The starting design was a 126-residue nanobody set against an HxlR family transcriptional regulator from Pseudomonadota, with its CDR3 making most of the contacts. All structures and binding outcomes here were computed from models of the complex, and none was measured.

Target sequence: MEMPLRPTVLPDCTGVGDVLSRIGDKWSVQIIVVLHDSAQRFNGVKRGVPGISQQMLTRTLRNLERDGLVDRTVRASKPPQVEYVLTPLGRSLAGPVRALAAWAIEHRAAICDSRTTFDASEDENAHR

Starting nanobody: QVQLVESGGGLVQAGGSLRLSCAASGRTFDTNAMGWFRQAQGKEREFVATILLKKGNTYYTNSVKGRFTISRDDATNTVYLQMNSLKPEDTAIYYCAALQGPEDEGSSYPDDYNYWGQGTQVTVSS

Computed backbone of the complex, before any changes:
């Protein structure tokens, strides 16, 4: 599948750039990964995303729900209990996200080596 | 970030009453539900009651419904469990718990609660 042919960073919800920015959000990606493994209650997600605050998790889950990637399901119980689950659309995104994460893990060392070389070259230029 | 301190436990005869208190302190802004759980010797911790702090809704396990009442005092960040018509089966350590999550969500699952008190013993003699 090809990437969008026209890069758009338009502020509305019709642009592919807007969707890609959502996907690139570090909290959204981690939440999708956690929910790919299983449906979770709120604090189950929070435990699976180290460092996320309650406010950020609330906002991010709301955004994922608004985008149709996550369903918020209320189970009939007393008290009512809420689970978050990937929609079919959200599950279709989890594969690409996990593939990108796997790529990053596999190539981490090469990227770090390249950065070291580049930074050394920049230091030599600065001492000129 | 939240500290919970229970009080009000003790020994009481069957048919009697006790009121448990749970004072919350620290970073309580994010707490959206508080609840009571109990653990009898040799048993798993079980749900007793919860209150949604914004909406005020209350929920109870069936064995205490009609006998126990959970309530709150926002001015003092304190939650109460009024226990009436106590039975020997109510004997347990009672724990206060705080849930930091969505405002409209409580839970009967201990794993959903982020903070716990030290517990207070309630003993009901026959």
């Amino acid at each position: 599948m090809e990437m969008p042919l026209r890069p758009t960073v338009l502020p509305d919800c019709t642009g592919v750039g807007d969707v890609l920015s959502r996907i690139g959000d570090k909290w959204s990606v981690q939440i999708i990964v956690v929910l790919h493994d299983s449906a979770q209650r709120f604090n189950g997600v929070k435990r699976g995303v180290p460092g996320i605050s309650q406010q950020m998790l609330t906002r991010t889950l709301r955004n994922l729900e608004r985008d149709g990637l996550v369903d918020r399901t209320v189970r009939a119980s007393k008290p009512p209990q809420v689970e978050y689950v990937l929609t079919p659309l959200g599950r279709s995104l989890a594969g690409p996200v996990r593939a990108l994460a796997a790529w990053a893990i596999e190539h981490r060392a090469a990227i770090c080596d390249s950065r070291t070389t580049f930074d050394a070259s920049e230091d030599e230029n600065a001492h000129r | 970030q939240v500290q919970l301190v229970e009080s009000g436990g003790g020994l009481v005869q069957a048919g009697g009453s006790l009121r448990l208190s749970c004072a919350a302190s620290g970073r309580t802004f994010d707490t959206n539900a508080m609840g009571w759980f109990r653990q009898a010797q040799g048993k798993e911790r079980e749900f007793v009651a919860t209150i949604l702090l914004k909406k005020g809704n209350t929920y109870y396990t069936n064995s205490v419904k009609g006998r126990f009442t959970i309530s709150r005092d926002d001015a003092t960040n304190t939650v109460y469990l009024q226990m009436n018509s106590l039975k020997p089966e109510d004997t347990a350590i009672y724990y206060c718990a705080a849930l930091q999550g969505p405002e409209d969500e409580g839970s009967s699952y201990p794993d959903d609660y982020n903070y716990w008190g030290q517990g207070t013993q309630v003993t009901v003699s026959s």

Numbering runs sequentially along each chain, without an antibody scheme. CDR3 reached from the target's helical residues Phe42, Asn43, Arg47 and Gln54 to its strand residues Arg72, Gln81 and Val82, and also covered its loop residue Arg41. The nanobody's Phe47, Thr50 and Tyr59 lay against a target loop containing Lys78, Pro79 and Pro80. Each trial modified the best design so far, the incumbent, and was compared with it.

Trial 1 put glycine in place of Tyr59 in CDR2 and scored level with the starting design, which remained the incumbent. The tyrosine had rested on the target's Lys78, Pro79 and Pro80, whereas glycine only grazed the first two. The binder's Phe47 also left Pro79, and its Lys65 moved away from the like-charged Lys78. Meanwhile, binder Glu105 gained a salt bridge to target Arg72, plus packing and a hydrogen bond with Tyr84. These changes may have offset the missing ring.

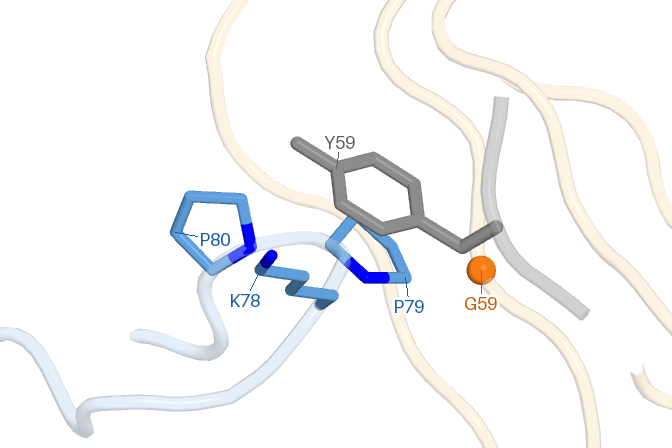
Glycine in place of Tyr59 beside target Lys78, Pro79 and Pro80, with the old side chain gray, the new residue orange and the target's residues blue. Dashes in these pictures mark polar contacts in a single prediction; the text counts only contacts that most of the models share.

Trial 2 combined tryptophan in place of Gly101 with phenylalanine in place of Tyr109, both in CDR3, and the calculation had no preference between it and the incumbent. The tryptophan gave up glycine's backbone hydrogen bond to target Gln54, but packed against Phe42, Lys46 and Gln54 and hydrogen-bonded to Asn43. Phenylalanine kept tyrosine's packing on the target's Arg41 and Gln81. In the binder, Gln100 lost its backbone bond to Asn43, and the Arg72 salt bridge passed from Asp104 to Glu105. Contacts seemed to have been traded without net gain, and neither substitution was kept.

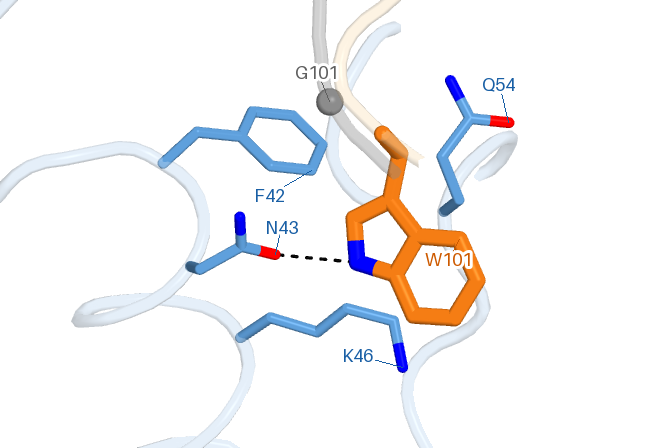
Tryptophan in place of Gly101, with target Phe42, Asn43, Lys46 and Gln54.

Trial 3, alanine in place of Gly106 in CDR3, was predicted to improve binding. Glycine had only skimmed the target's Pro79, Pro80 and Gln81, while alanine's methyl group settled against Pro79. A small nonpolar group suits a proline ring, and alanine may also have made the loop less flexible. Binder Glu105 gained a salt bridge to Arg72 and a hydrogen bond to Tyr84, although both had appeared in trial 1 without an overall benefit. This design became the incumbent.

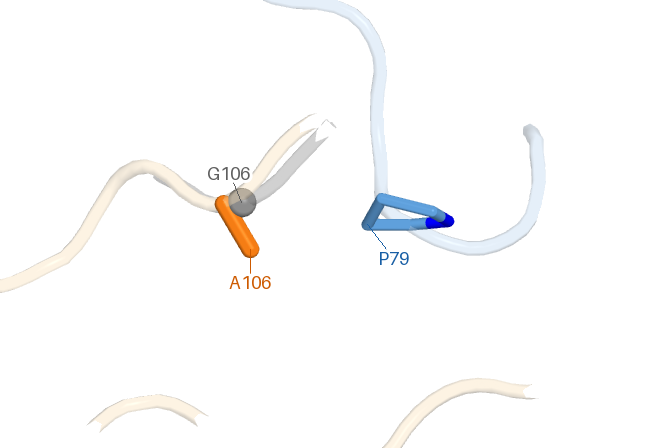
Alanine in place of Gly106, with target Pro79.

Trial 4 introduced leucine in place of Tyr109 and tryptophan in place of Asn114, both in CDR3, and scored far below the incumbent. The tyrosine had packed on target Arg41 and Gln81 and, in this incumbent, also hydrogen-bonded to Gln81. Leucine retained only the Arg41 packing. Tryptophan exchanged asparagine's hydrogen bond to target Asn43 for packing on Asn43, Lys46 and Arg47, and binder Thr50 lost contact with Pro79. Greasy bulk was apparently a poor exchange for polar bonds, but the cost could not be divided between the two discarded substitutions.

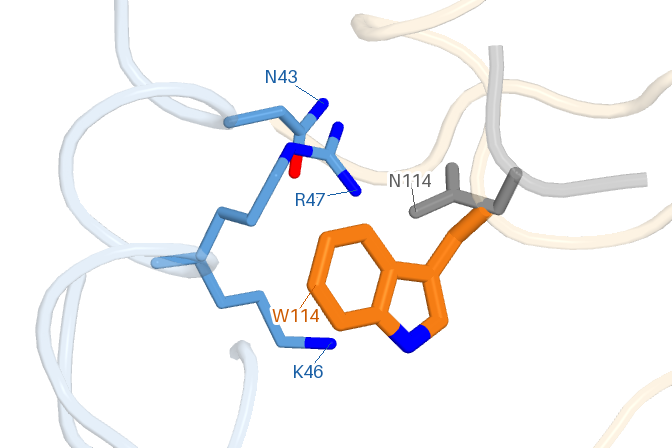
Tryptophan in place of Asn114, with target Asn43, Lys46 and Arg47.

Trial 5 paired alanine in place of Gly101 with arginine in place of Ser108, again in CDR3, and was favored by the calculation. Alanine preserved the backbone hydrogen bond to target Gln54 while adding packing on Phe42. Ser108 had only brushed the target's Pro79 in the incumbent. Arginine, with a long aliphatic stem and a hydrogen-bonding tip, lay against that proline and bonded to the backbone of Lys78. Binder Glu105 also gained packing on Tyr84. Either substitution could have supplied the benefit, and both joined Ala106 in the new incumbent.

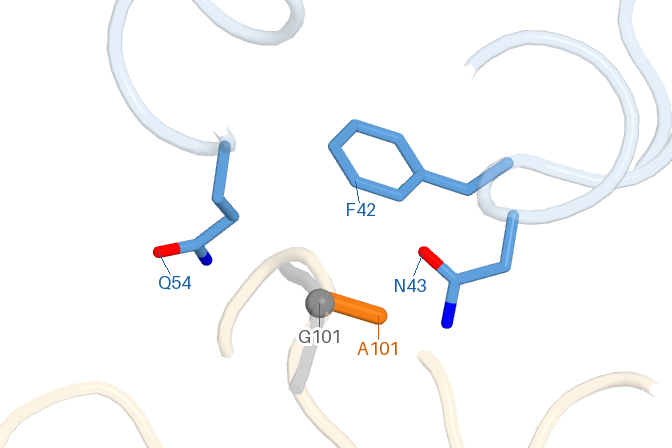
Alanine in place of Gly101, with target Phe42, Asn43 and Gln54.

Trial 6, threonine in place of Ser107 in CDR3, left predicted binding essentially unchanged. Serine had made only glancing contact with target Pro79, and threonine did no more than graze Pro79 and Arg41. The extra methyl group found little to do, and the incumbent stood.

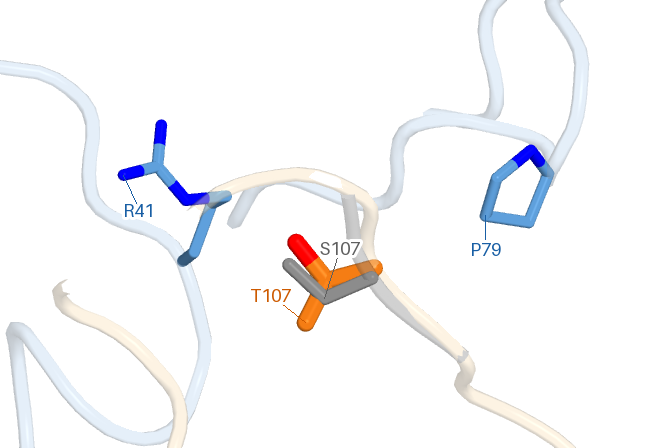
Threonine in place of Ser107, with target Arg41 and Pro79.

Trial 7 placed glycine in place of Asp30 in CDR1 and scored about even with the incumbent. In the starting model, the aspartate had packed on target Gln54 and hydrogen-bonded to Gln55, but by now it scarcely reached either. Glycine made a backbone hydrogen bond to Gln54. The side chain thus looked dispensable, though the substitution was not adopted.

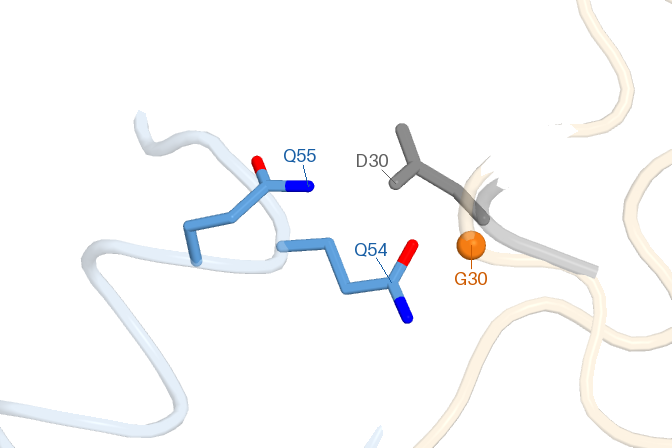
Glycine in place of Asp30, with target Gln54 and Gln55.

Trial 8 used glutamate in place of Tyr109 and proline in place of Asn114, a pair predicted to impair binding severely. An acid might seem a natural partner for target Arg41, yet glutamate hardly touched it and lost tyrosine's contacts with Gln81. Proline packed on target Asn43 without replacing asparagine's hydrogen bond. The binder also lost Ala101's backbone bond to Gln54 and Phe47's contact with Pro79. New packing by its Leu52, Pro102 and Glu103, on Pro80, Thr58 and Arg72 respectively, suggested a shifted fit that did not compensate. Both substitutions were dropped.

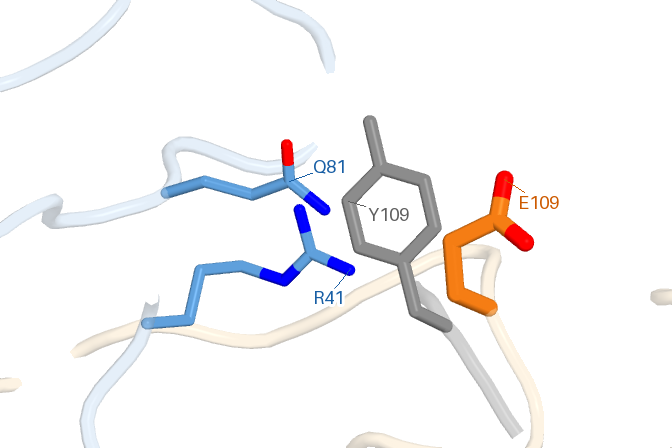
Glutamate in place of Tyr109, with target Arg41 and Gln81.

Trial 9 brought together tryptophan in place of Tyr59 and valine in place of CDR3's Asp112, and the calculation strongly disfavored it. Tryptophan covered the same target loop residues as tyrosine. Valine kept aspartate's packing on target Arg41 and its backbone bond to Asn43, but could not form the Arg41 salt bridge. Binder Asp111 picked up salt bridges to Arg41 and Arg47, and Ser107 bonded to Gln81. However, Glu105 lost its bridge to Arg72, Arg108 left Pro79, and Tyr109 lost its bond to Gln81. Removing the charge at 112 may have unsettled much of CDR3, and the incumbent was retained.

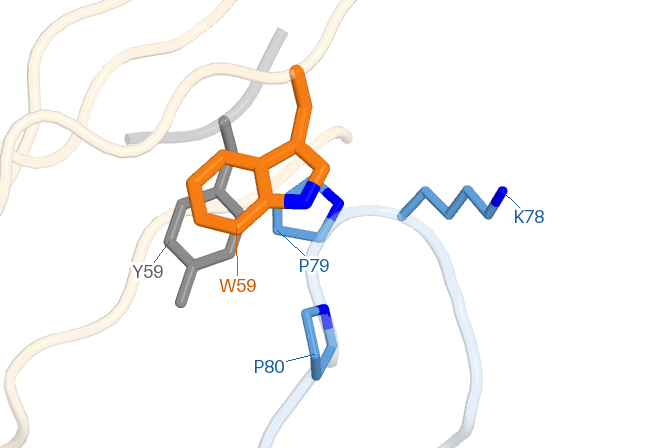
Tryptophan in place of Tyr59, with target Lys78, Pro79 and Pro80.

Trial 10, glutamine in place of Asp111 in CDR3, scored neither above nor below the incumbent to any real degree and was not kept. Both residues made a backbone hydrogen bond to target Arg47. The aspartate had no salt bridge in the incumbent, which probably explains why its charge could be spared.

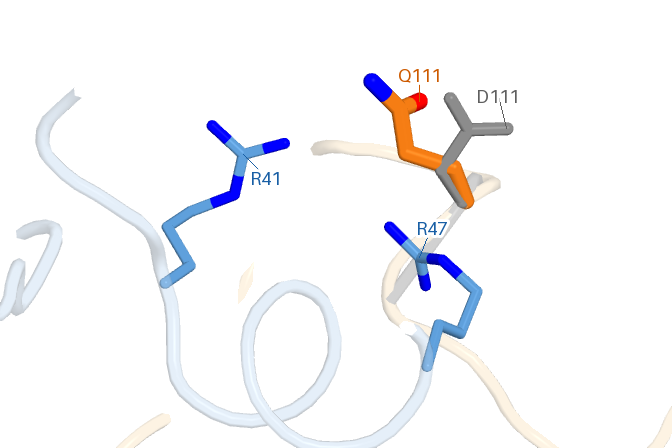
Glutamine in place of Asp111, with target Arg41 and Arg47.

Trial 11 tried leucine in place of Pro102 in CDR3 and was predicted to impair binding. Leucine kept proline's contact with target Phe42 and reached Thr58 and Tyr84 as well, but binder Arg108 came off Pro79. Proline restricts the backbone, so its value may have lain in shaping the loop, something extra packing could not replace. The proline stayed.

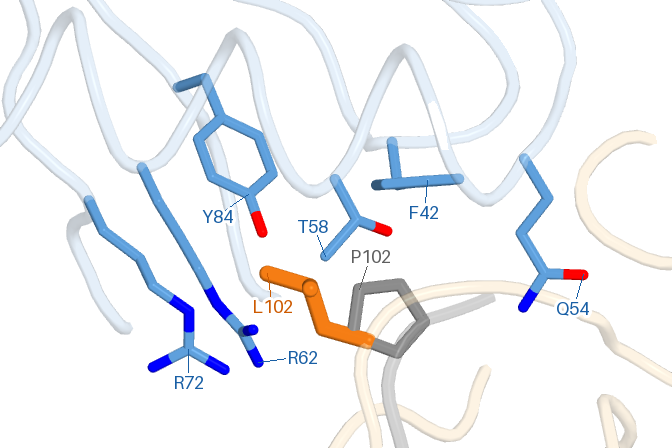
Leucine in place of Pro102, with target Phe42, Gln54, Thr58, Arg62, Arg72 and Tyr84.

Trial 12, valine in place of Ser107, scored far below the incumbent and was rejected. Valine packed on target Pro79, which serine had only grazed, and binder Ala106 gained contact with Arg41. Against that, the binder's Thr50 lost Pro79 and its Asp104 lost the salt bridge to Arg72. Threonine, nearly the same shape as valine, had been tolerated, so branching alone was an unlikely cause. The hydroxyl shared by serine and threonine may have mattered, although no contact with the target showed why.

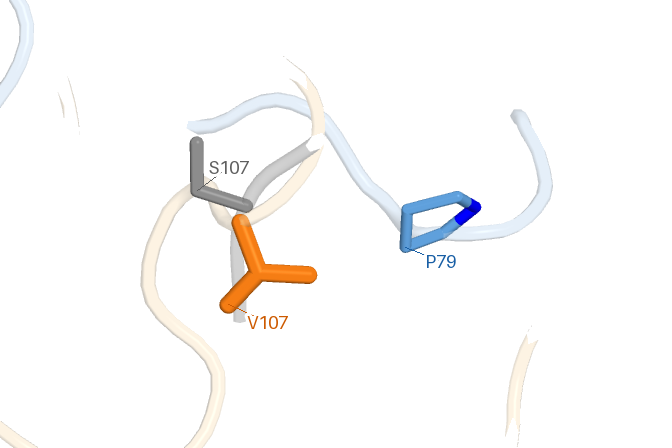
Valine in place of Ser107, with target Pro79.

Trial 13 combined arginine in place of Tyr59 with leucine in place of Asp112, and was heavily disfavored by the calculation. The complex could not be modelled reliably, so there were no new contacts to interpret. Leucine could not have kept aspartate's salt bridge to target Arg41, and arginine would have brought positive charge near target Lys78, but these remained possible causes only. The incumbent was unchanged.

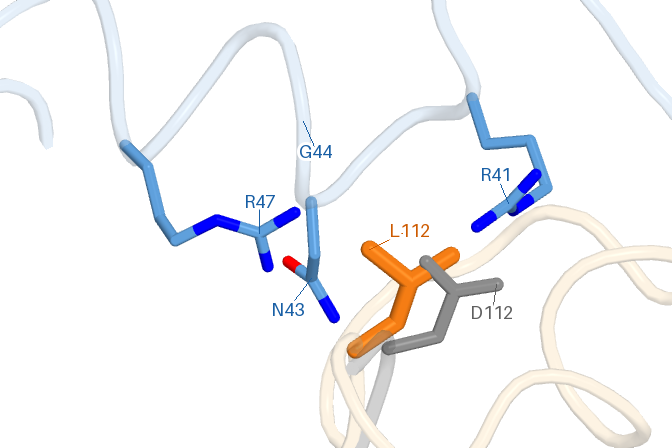
Leucine in place of Asp112, with the variant laid onto the earlier design's pose beside target Arg41, Asn43, Gly44 and Arg47.

Trial 14, tryptophan in place of Tyr59 together with arginine in place of Tyr109, gave a large predicted loss of binding. Tryptophan packed on target Lys78 and Pro79 but missed Pro80. Arginine gave up the contacts Tyr109 had made and set a positive charge near target Arg41, where repulsion would be expected. The binder's Phe47 and Thr50 both left Pro79. New salt bridges from its Glu103 to Arg72 and its Glu105 to Arg41 did not rescue the design, which was set aside.

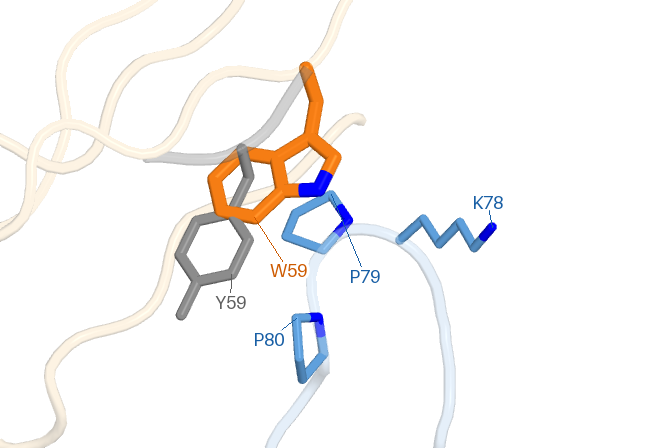
Tryptophan in place of Tyr59 in the variant also carrying Arg109, with target Lys78, Pro79 and Pro80.

Trial 15 tested tryptophan in place of Tyr59 alone, and it scored on a par with the incumbent without displacing it. The larger ring rested on the target's Lys78, Pro79 and Pro80 just as tyrosine had. Its neutrality pointed to the accompanying substitutions, Val112 in trial 9 and Arg109 in trial 14, as the main causes of those declines.

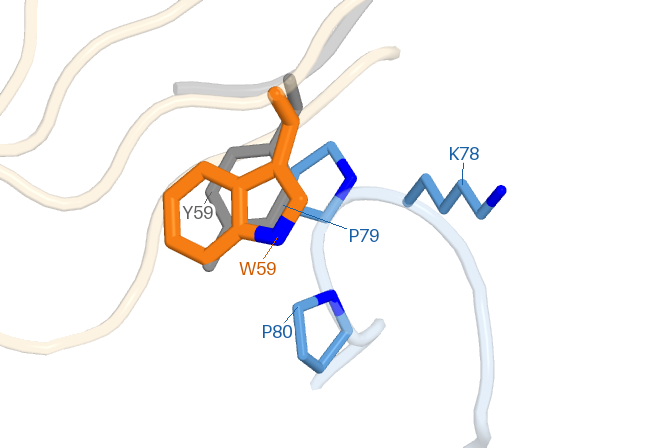
Tryptophan in place of Tyr59 as a single substitution, with target Lys78, Pro79 and Pro80.

The best design overall came from trial 5, with alanine in place of Gly101, alanine in place of Gly106 and arginine in place of Ser108. It scored far above the starting design, and its interface was predicted with confidence.

Final nanobody: QVQLVESGGGLVQAGGSLRLSCAASGRTFDTNAMGWFRQAQGKEREFVATILLKKGNTYYTNSVKGRFTISRDDATNTVYLQMNSLKPEDTAIYYCAALQAPEDEASRYPDDYNYWGQGTQVTVSS

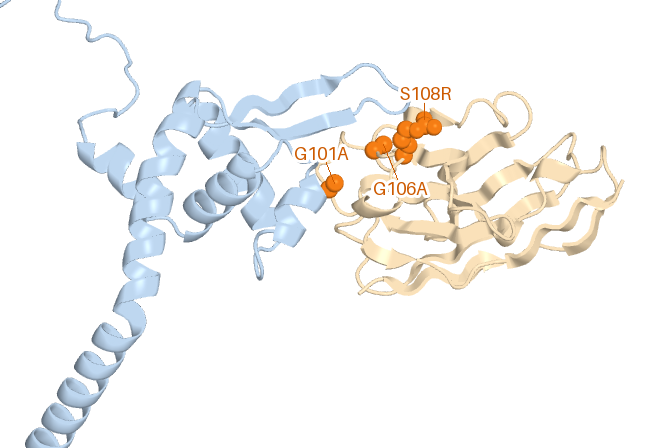
The whole final complex, with the target pale blue, the binder pale orange and the side chains that differ from the start shown as orange spheres.

For this target, the predictions favored a CDR3 that met Arg41 with both an acid at binder position 112 and an aromatic ring at 109, the tyrosine also reaching Gln81. The best design further used Asp104 and Glu105 against target Arg72, and Asn114 to hydrogen-bond with target Asn43, although none of these was tested alone. Gains came with alanine at 106 against the target's Pro79, and with the pairing of alanine at 101, against Phe42, and arginine at 108, along the Lys78 loop. Proline was preferred to leucine at 102, and serine or threonine to valine at 107. Binder positions 30, 59 and 111 tolerated the single substitutions tried.

The changes to avoid, on these predictions, were hydrophobic replacements for Asp112, positive charge at 109, and loss of the ring at 109 together with the amide at 114. Added contacts were a poor guide when they came at the cost of existing ones elsewhere in the interface.